# Designing a minibinder against peptidyl-tRNA hydrolase 2

The target is peptidyl-tRNA hydrolase 2, mitochondrial-like, from Myxine glutinosa.

Target sequence: MVIRTIDMASTIRAREDGEEKLVLVVRSDLGMRKGKVAAQCAHAAVSAYKRAALHNAEGLQRWEHRGQPKEVLRAQDEKALSYLLTHARILGLQVSPVDDTLRTLIAPGSCTVLGIGPGAAGIIDIVTGHLNRY

Starting binder: MTVKEFIDELLGEYFNKKQEKKLIKLLKKAAKKGDPDALINAMGDVYDEQEDEEKDEENAGKRLFSKKFLKNMIGKIVDIYLESKIELDKMKNQ

Modelled complex:
């Protein structure tokens, strides 16, 4: 009970301190041109929207009401994205990986962008706060 | 539906009129195929084509890629995708 109460207070404070945001993590090792980056990020954002509509409708509504705040960050490679995906899932965040199904840059099925959220900014920062902005 | 007005309002800051004509054509093509994801890919391709065609010094300064520009462009693309999907669903249900 006490341990759970402390955990809930930290969770509540994170939600109250931070608004919802969507983070889009782009692999820096693929050399994607800026238009391709924008397209892959848009695919991730649409997928994140659809997932949030099913699994976090209240968070989605807050995020939309506040102007759909987004951050675009970079990660070194696919291994880094995989670690972020696992970490985000452990914290209960929605994740939306995007792959290059058209095989324009890399092998089919490889993740190019990872969407995290929309969700509490403070919780998302635990996963992505160390990353550089794109 | 006023596709041109829709595109002008949502994309006018990021694409020139030549690019908007390409995007209108691609949106109509995507509507026929029922493939709204193709619009997202086309907007990325059209942006990259412009960068290649307009790599002159006069335009380079006006189109410097920034973190704010990327975020705004992603937001506009998502809005267009959601609107076009709604329009495509209406056309299929008629």
């Amino acid at each position: 009970m006490v341990i759970r109460t402390i955990d809930m207070a930290s969770t509540i404070r994170a939600r109250e301190d931070g608004e919802e945001k969507l983070v889009l993590v782009v692999r820096s090792d693929l050399g994607m041109r800026k238009g391709k980056v924008a397209a892959q990020c848009a695919h991730a954002a649409v997928s994140a929207y659809k997932r949030a509509a099913l699994h976090n409708a209240e968070g989605l509504q807050r995020w939309e009401h506040r102007g759909q705040p987004k951050e675009v960050l970079r990660a070194q490679d696919e291994k880094a994205l995989s670690y972020l995906l696992t970490h985000a899932r452990i914290l209960g965040l929605q994740v939306s990986p995007v792959d290059d199904t058209l095989r324009t840059l890399i092998a089919p099925g490889s993740c190019t962008v990872l969407g995290i959220g929309p969700g509490a900014a403070g919780i998302i920062d635990i996963v992505t706060g160390h990353l550089n902005r794109y | 539906m006023t596709v041109k007005e829709f595109i002008d309002e949502l994309l006018g800051e990021y694409f020139n009129k030549k690019q908007e004509k390409k995007l209108i054509k691609l949106l109509k093509k995507a509507a026929k195929k029922g493939d709204p994801d193709a619009l997202i890919n086309a907007m990325g391709d059209v942006y990259d084509e412009q960068e290649d065609e307009e790599k002159d010094e006069e335009n380079a300064g006006k189109r410097l890629f920034s973190k704010k520009f990327l975020k705004n462009m992603i937001g506009k693309i998502v809005d267009i995708y959601l609107e076009s999907k709604i329009e495509l669903d209406k056309m299929k249900n008629q």

All structures and outcomes here are computed predictions rather than laboratory measurements.

## D52N, L70Y and V78G

In the D52N, L70Y, V78G mutant, the predicted bond with the target is weaker than in the running best, here the starting binder. Originally, binder Asp52 forms a salt bridge with target Arg33, Leu70 rests against target Ala38, Val72 and Tyr134, and Val78 meets target Val46. The mutant has no reliable modelled placement, so lost charge, added bulk and lost packing all remain possible causes.

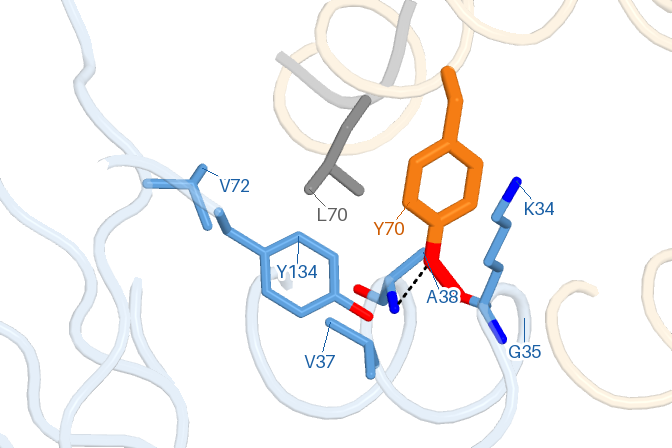
L70Y near target Val37, Ala38, Val72 and Tyr134, with the old side chain gray, the new one orange and target residues blue. Only one of the repeated predictions is pictured each time, with dashes for its possible hydrogen bonds; a bond that most other predictions lack is treated as absent in the text.

## D48Y

With D48Y, the predicted interaction with the target suffers. Binder Asp48 hydrogen-bonds to target Arg33 through backbone, and to the backbone of target Gly35 and Lys36. A small carboxylate suits the exposed backbone at the start of a helix. Tyrosine probably cannot take over that role, though the mutant's position is uncertain.

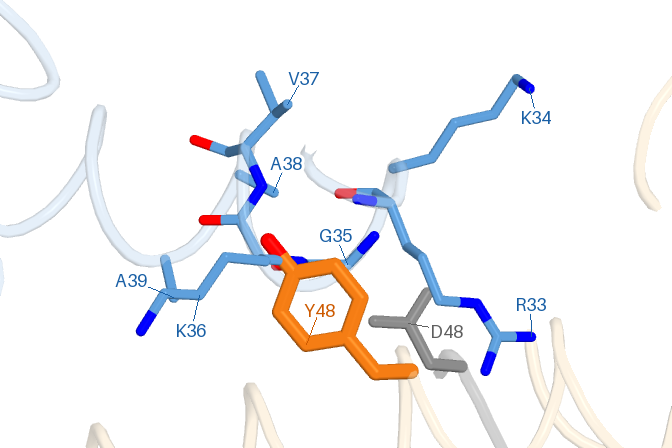
D48Y laid onto the earlier pose, beside target Arg33, Gly35 and Lys36.

## K67S

Swapping in K67S is predicted to make a much stronger binder. Binder Lys67 lies against target Arg133, whereas serine only grazes target Val72. Since serine adds so little contact, the gain plausibly comes from removing a long, positive side chain from beside another. K67S is carried forward.

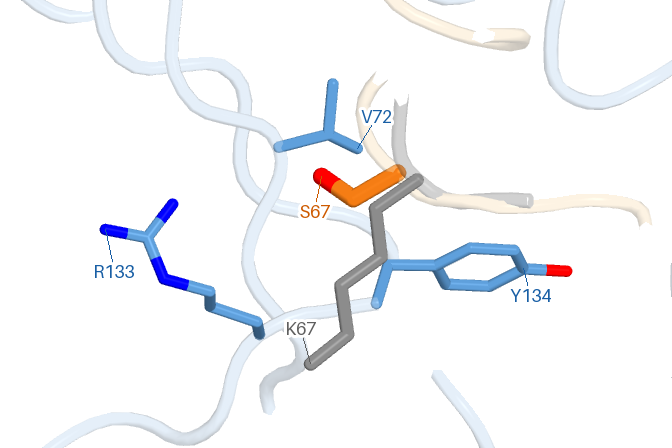
K67S with target Val72, Arg133 and Tyr134.

## N41D, D48S and E51Q

Once N41D, D48S and E51Q are made, the binder is expected to grip far more loosely than the running best. The replacements alter Asn41's hydrogen bond partner role with target His43, Asp48's hold on the target backbone, and Glu51's charge pairing with target Lys34. No dependable pose emerges, and their effects cannot be separated.

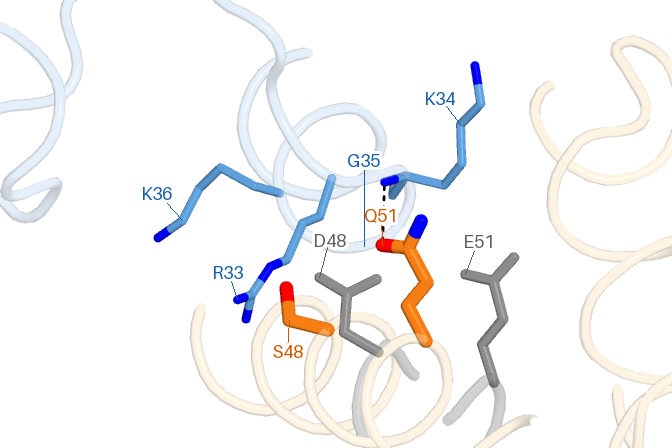
D48S and E51Q near target Arg33, Lys34, Gly35 and Lys36.

## I74K

Taken on its own, I74K appears to strongly disfavor binding in the prediction. Binder Ile74 nestles against target Leu24, Cys41 and Lys70. The mutant cannot be placed with confidence, but lysine would likely bury a charge in a largely nonpolar site, next to another lysine.

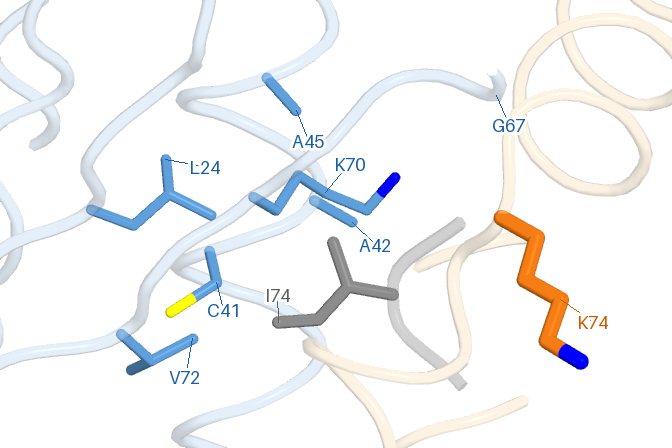
I74K laid onto the earlier pose, among target Leu24, Cys41 and Lys70.

## D37E, D52W and F65L

The D37E, D52W, F65L mutant is predicted to bind far less avidly than the running best. Binder Glu37 keeps the contact with target His43, and Leu65 reaches target Val37, Ala38 and Tyr134 as well as Lys34. Trp52, however, gives up the salt bridge to target Arg33 and finds no lasting partner. That loss is the likeliest cause, though it is not isolated.

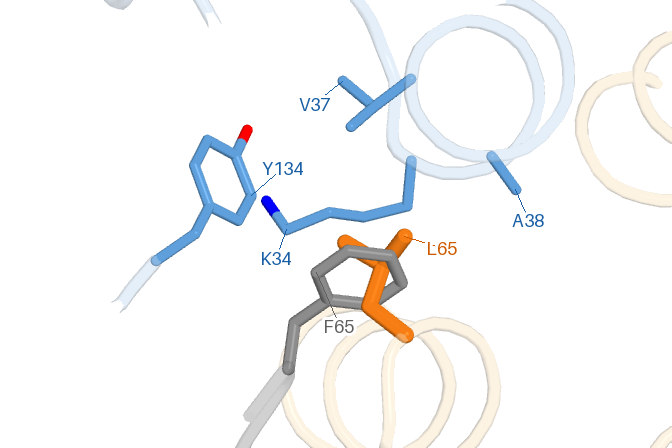
F65L with target Lys34, Val37, Ala38 and Tyr134, the old binder laid onto the new pose.

## N16T, K71E and I74V

In the N16T, K71E, I74V mutant, the modelled bond is stronger than in the running best. Binder Lys71 sits close to target Arg133, like charge against like. Glutamate forms a salt bridge there, hydrogen-bonds to the backbone of target Val72, and lies along target Lys70, Glu71 and Val72.

Binder Val74 keeps target Cys41 while trading Leu24 and Lys70 for Ala38 and Ala42, and position 16 stays off the interface. The charge reversal is an attractive explanation, but the credit belongs to the group, and all three are kept.

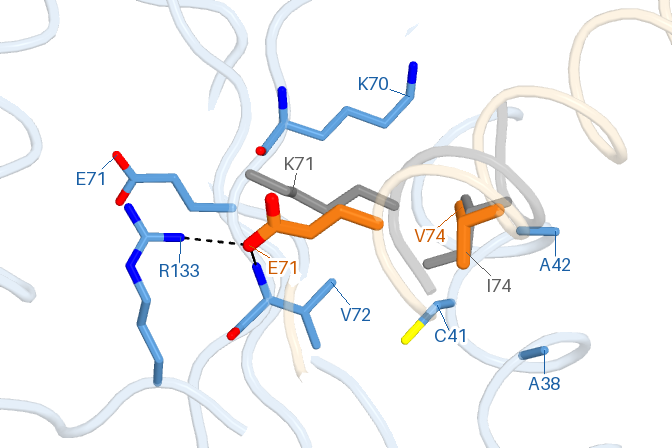
I74V and K71E with target Ala38, Cys41, Ala42, Val72 and Arg133.

## F65V, E71N and Y81W

With F65V, E71N and Y81W, the predicted interaction suffers greatly. Binder Phe65 covers target Lys34 and Tyr134, while valine only brushes Lys34. Asn71 loses both the salt bridge and the backbone hydrogen bond. Trp81 still meets target Val46 and Lys50 but lacks tyrosine's hydrogen bond to Lys50. Each loss could contribute.

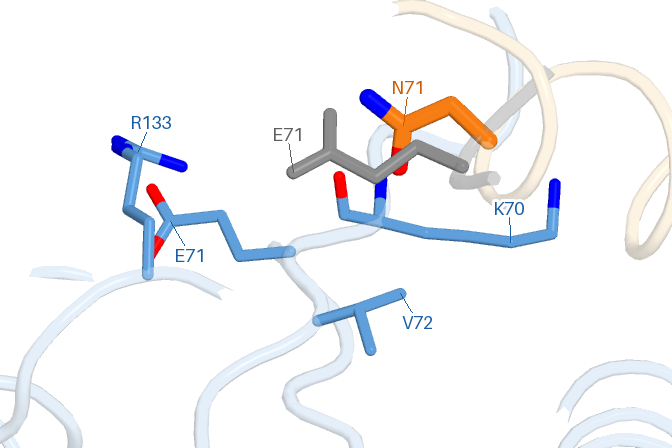
E71N beside target Lys70, Glu71, Val72 and Arg133.

## E71F

Swapping in E71F is expected to leave a much weaker binder. Phenylalanine touches only target Lys70, and its ring can neither pair with target Arg133 nor accept a hydrogen bond from the Val72 backbone. This lone replacement suggests that glutamate's polar interactions matter a great deal.

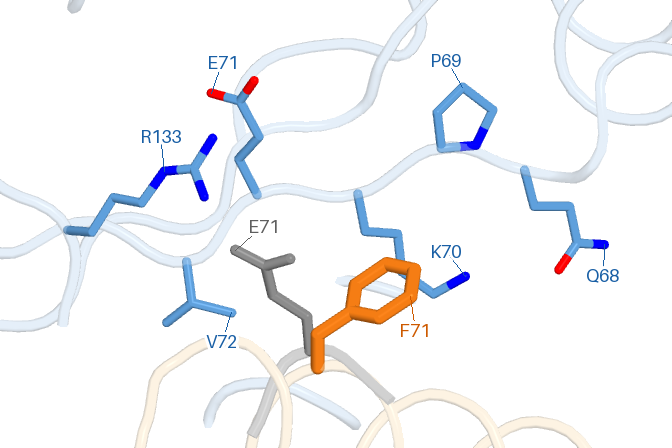
E71F near target Lys70, Val72 and Arg133.

## L39I

Once L39I is made, the binder is predicted to grip about as tightly as the running best. Neither residue makes lasting contact with the target, and both have similar size and hydrophobicity. The running best is unchanged.

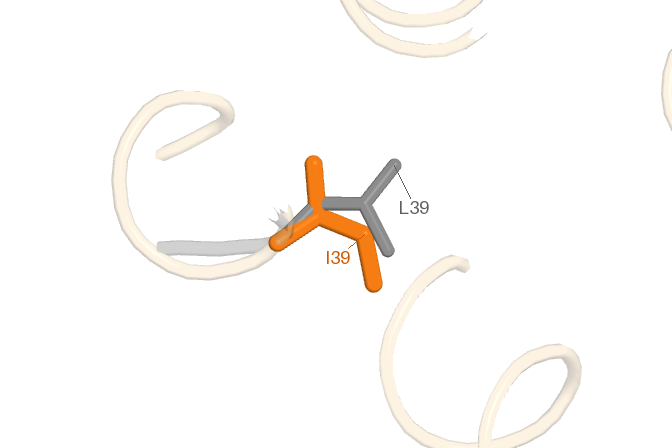
L39I, with no target residue close enough to draw.

## T2S, K28L and P36L

Taken together, T2S, K28L and P36L appear to favor binding in the model. None of these positions engages the target steadily, before or after, although binder Ile77 gains contact with target Ala38. The replacements may act through the binder's fold, perhaps by changing how its helices settle, but that is conjecture. All three are carried forward.

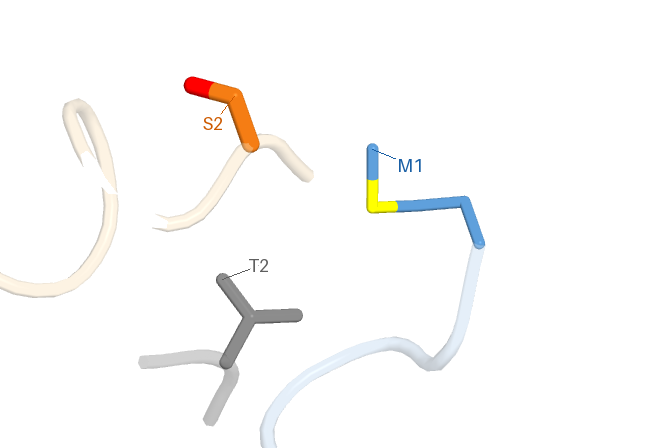
T2S near target Met1, the old binder laid onto the new pose.

## L27V, A30H and L88A

The L27V, A30H, L88A mutant is expected to bind less avidly than the running best. Old and new residues alike lie off the interface, yet binder Tyr81 loses its packing against target Lys50. A small shift in the binder's helices could be responsible.

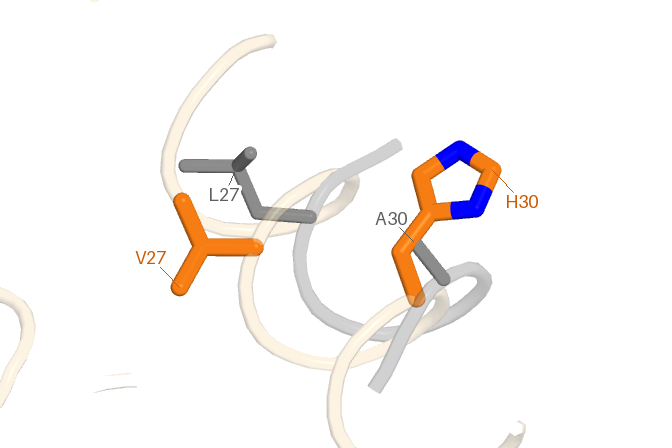
L27V and A30H, with no target residue in drawing range.

## I40G, E71D and L82S

In the I40G, E71D, L82S mutant, the predicted bond is far weaker than in the running best. Binder Ile40 spans target Ala39, Ala42 and His43, while glycine scarcely reaches Ala39. Asp71 keeps the negative charge but touches only target Lys70, apparently too short to reach Arg133 or the Val72 backbone. Ser82, like leucine, meets target Tyr49.

Nearby contacts also rearrange: binder Val74 and Ile77 leave target Ala38, for example, while Asp37 gains a hydrogen bond to target His43. No one replacement can be assigned the loss.

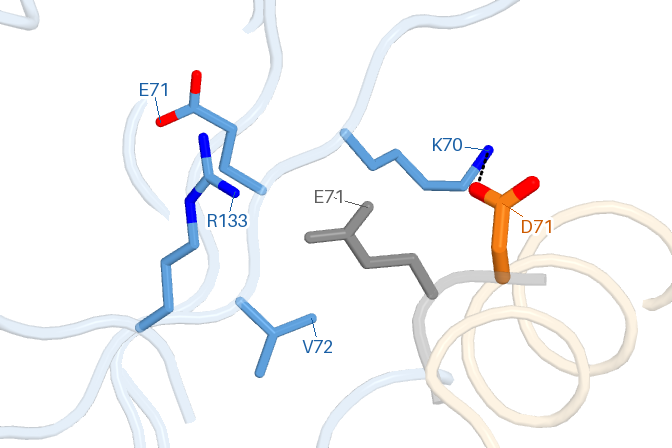
E71D beside target Lys70, Glu71, Val72 and Arg133.

## L27V, A31I and L39I

With L27V, A31I and L39I, the predicted interaction benefits, and the mutant becomes the running best. None of these positions holds the target before or after, so contacts do not explain the gain. L39I was neutral alone and L27V belonged to a weaker mutant, so either A31I or the combination may matter, possibly through packing within the binder.

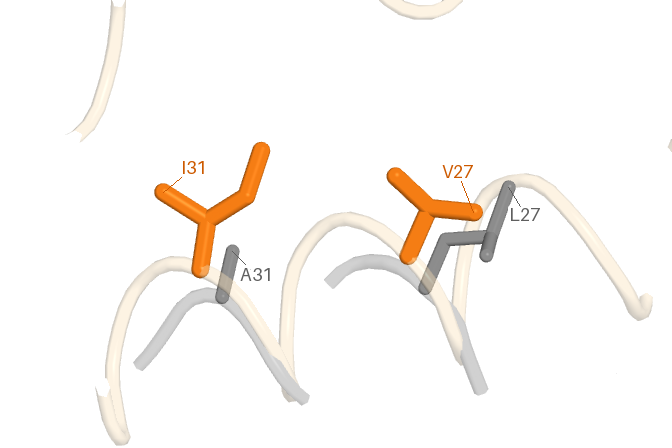
L27V and A31I, with no target residue near enough to show.

## N41L, D52N and E71H

Swapping in N41L, D52N and E71H is predicted to give a weaker binder. Binder Leu41 exchanges the hydrogen bond to target His43 for contact with target Leu102. Asn52 reaches target Arg33 with a hydrogen bond instead of a salt bridge. His71 bonds to the backbone of target Lys70 but lets go of Val72 and Arg133. The new contacts seem not to repay the lost ones.

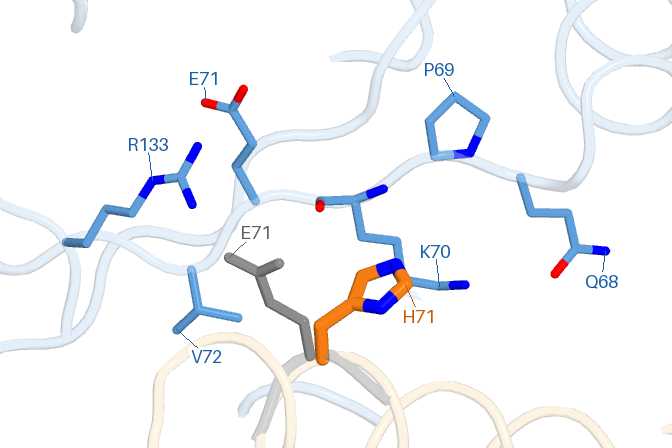
E71H near target Lys70, Val72 and Arg133.

## D8K, A30H and L88A

Once D8K, A30H and L88A are made, the binder is expected to hold on about as tightly as the running best, which stays in place. These positions remain clear of the target. A30H and L88A also appeared in a weaker mutant, so their effect may depend on the accompanying replacements.

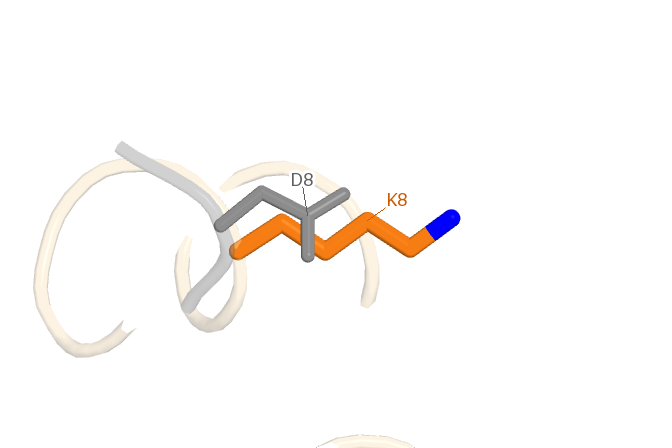
D8K, with no target residue close enough to draw.

## E20L, L64K and F69R

As a group, E20L, L64K and F69R appear binding-neutral in the prediction and are not kept. Binder positions 64 and 69 neighbor interface residues in sequence, but like position 20 they make no persistent target contact. That may be why such large chemical changes are tolerated.

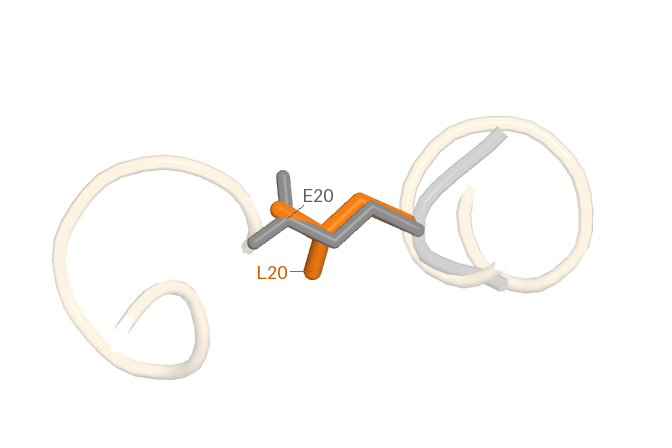
E20L, with no target residue in drawing range.

## D52E, E71R and V74K

The D52E, E71R, V74K mutant is predicted to bind far less avidly than the running best. Its pose is too uncertain to read contacts from. By inference, binder Arg71 would face target Arg133 with a like charge, and Lys74 would bring charge where valine meets target Ala38, Cys41 and Ala42. Glu52 retains the charge that pairs with target Arg33, and its own effect is unknown.

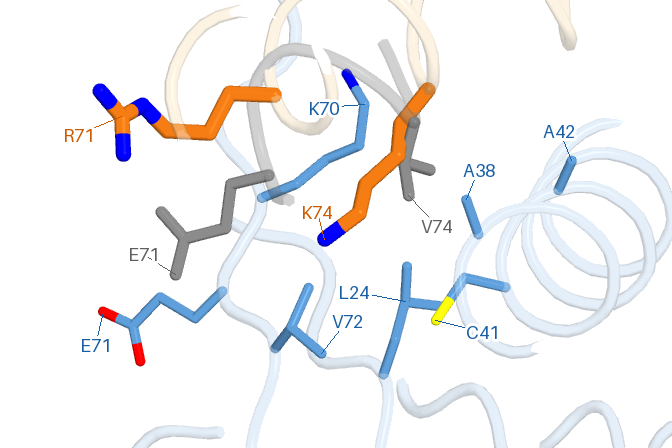
V74K and E71R among target Ala38, Cys41, Ala42, Lys70 and Val72.

## E9K, N41D and G44V

In the E9K, N41D, G44V mutant, the computed bond is much weaker than in the running best. Binder position 9 stays away from the target, and Asp41 only skims target His43, losing the hydrogen bond. Gly44 lies lightly against target Gly35, Lys36 and Ala39, whereas valine presses on Gly35, Ala38 and Ala39.

Meanwhile, binder Tyr47 loses target Lys34 and Gly35, and Asp48 loses its backbone hydrogen bond to target Arg33. Valine may act as a wedge, adding contact locally while lifting its neighbors away.

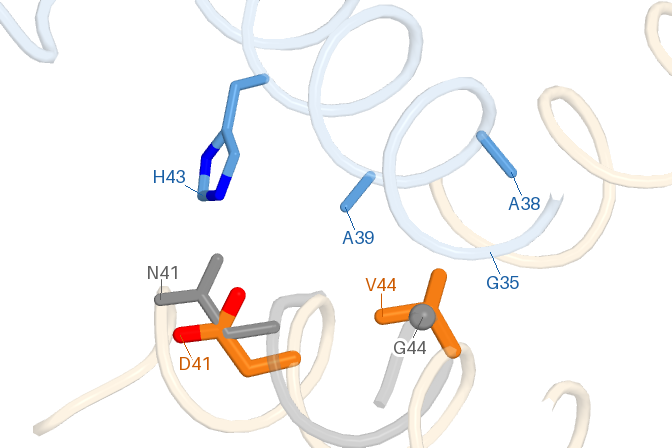
G44V and N41D with target Gly35, Ala38, Ala39 and His43.

## What the predictions favor

The overall best design carries T2S, N16T, L27V, K28L, A31I, P36L, L39I, K67S, K71E and I74V. It is predicted to bind far better than the starting binder, with a confidently modelled interface.

Final binder: MSVKEFIDELLGEYFTKKQEKKLIKLVLKAIKKGDLDAIINAMGDVYDEQEDEEKDEENAGKRLFSSKFLENMVGKIVDIYLESKIELDKMKNQ

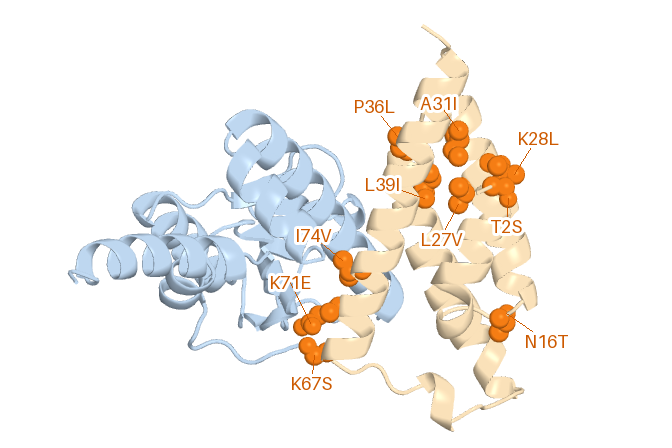
The final complex, with the target pale blue, the binder pale orange and side chains that differ from the start as orange spheres.

The predictions favor a nonpolar center laid against the target helix running from Lys34 to Lys50. Binder Ile40, Leu70, Met73, Val74, Ile77 and Val78 cover this surface, notably target Ala38, Cys41, Ala42 and Val46. Position 74 accepts valine or isoleucine, while both mutants with lysine there fare much worse. Binder Tyr47, Phe65, Tyr81 and Leu82 extend the packing to target Lys34, Tyr134, Lys50 and Tyr49, and glycine at binder position 44 seems to allow a close approach.

Around that center, the predictions favor acidic residues facing the target's basic ones: binder Glu51 with Lys34, Asp52 with Arg33, and Glu71 with Arg133. Position 71 appears to need glutamate's reach as well as its charge. Binder Asp48 anchors the target backbone at Gly35 and Lys36, Asn41 hydrogen-bonds to target His43, and serine suits binder position 67 much better than lysine.

The changes to avoid, as modelled, are positive charge near target Arg133, charge in the nonpolar center, bulk at binder position 48 and probably 44, and giving up salt bridges for extra packing. Positions off the interface can also shift predicted binding, although which replacements are responsible remains unresolved.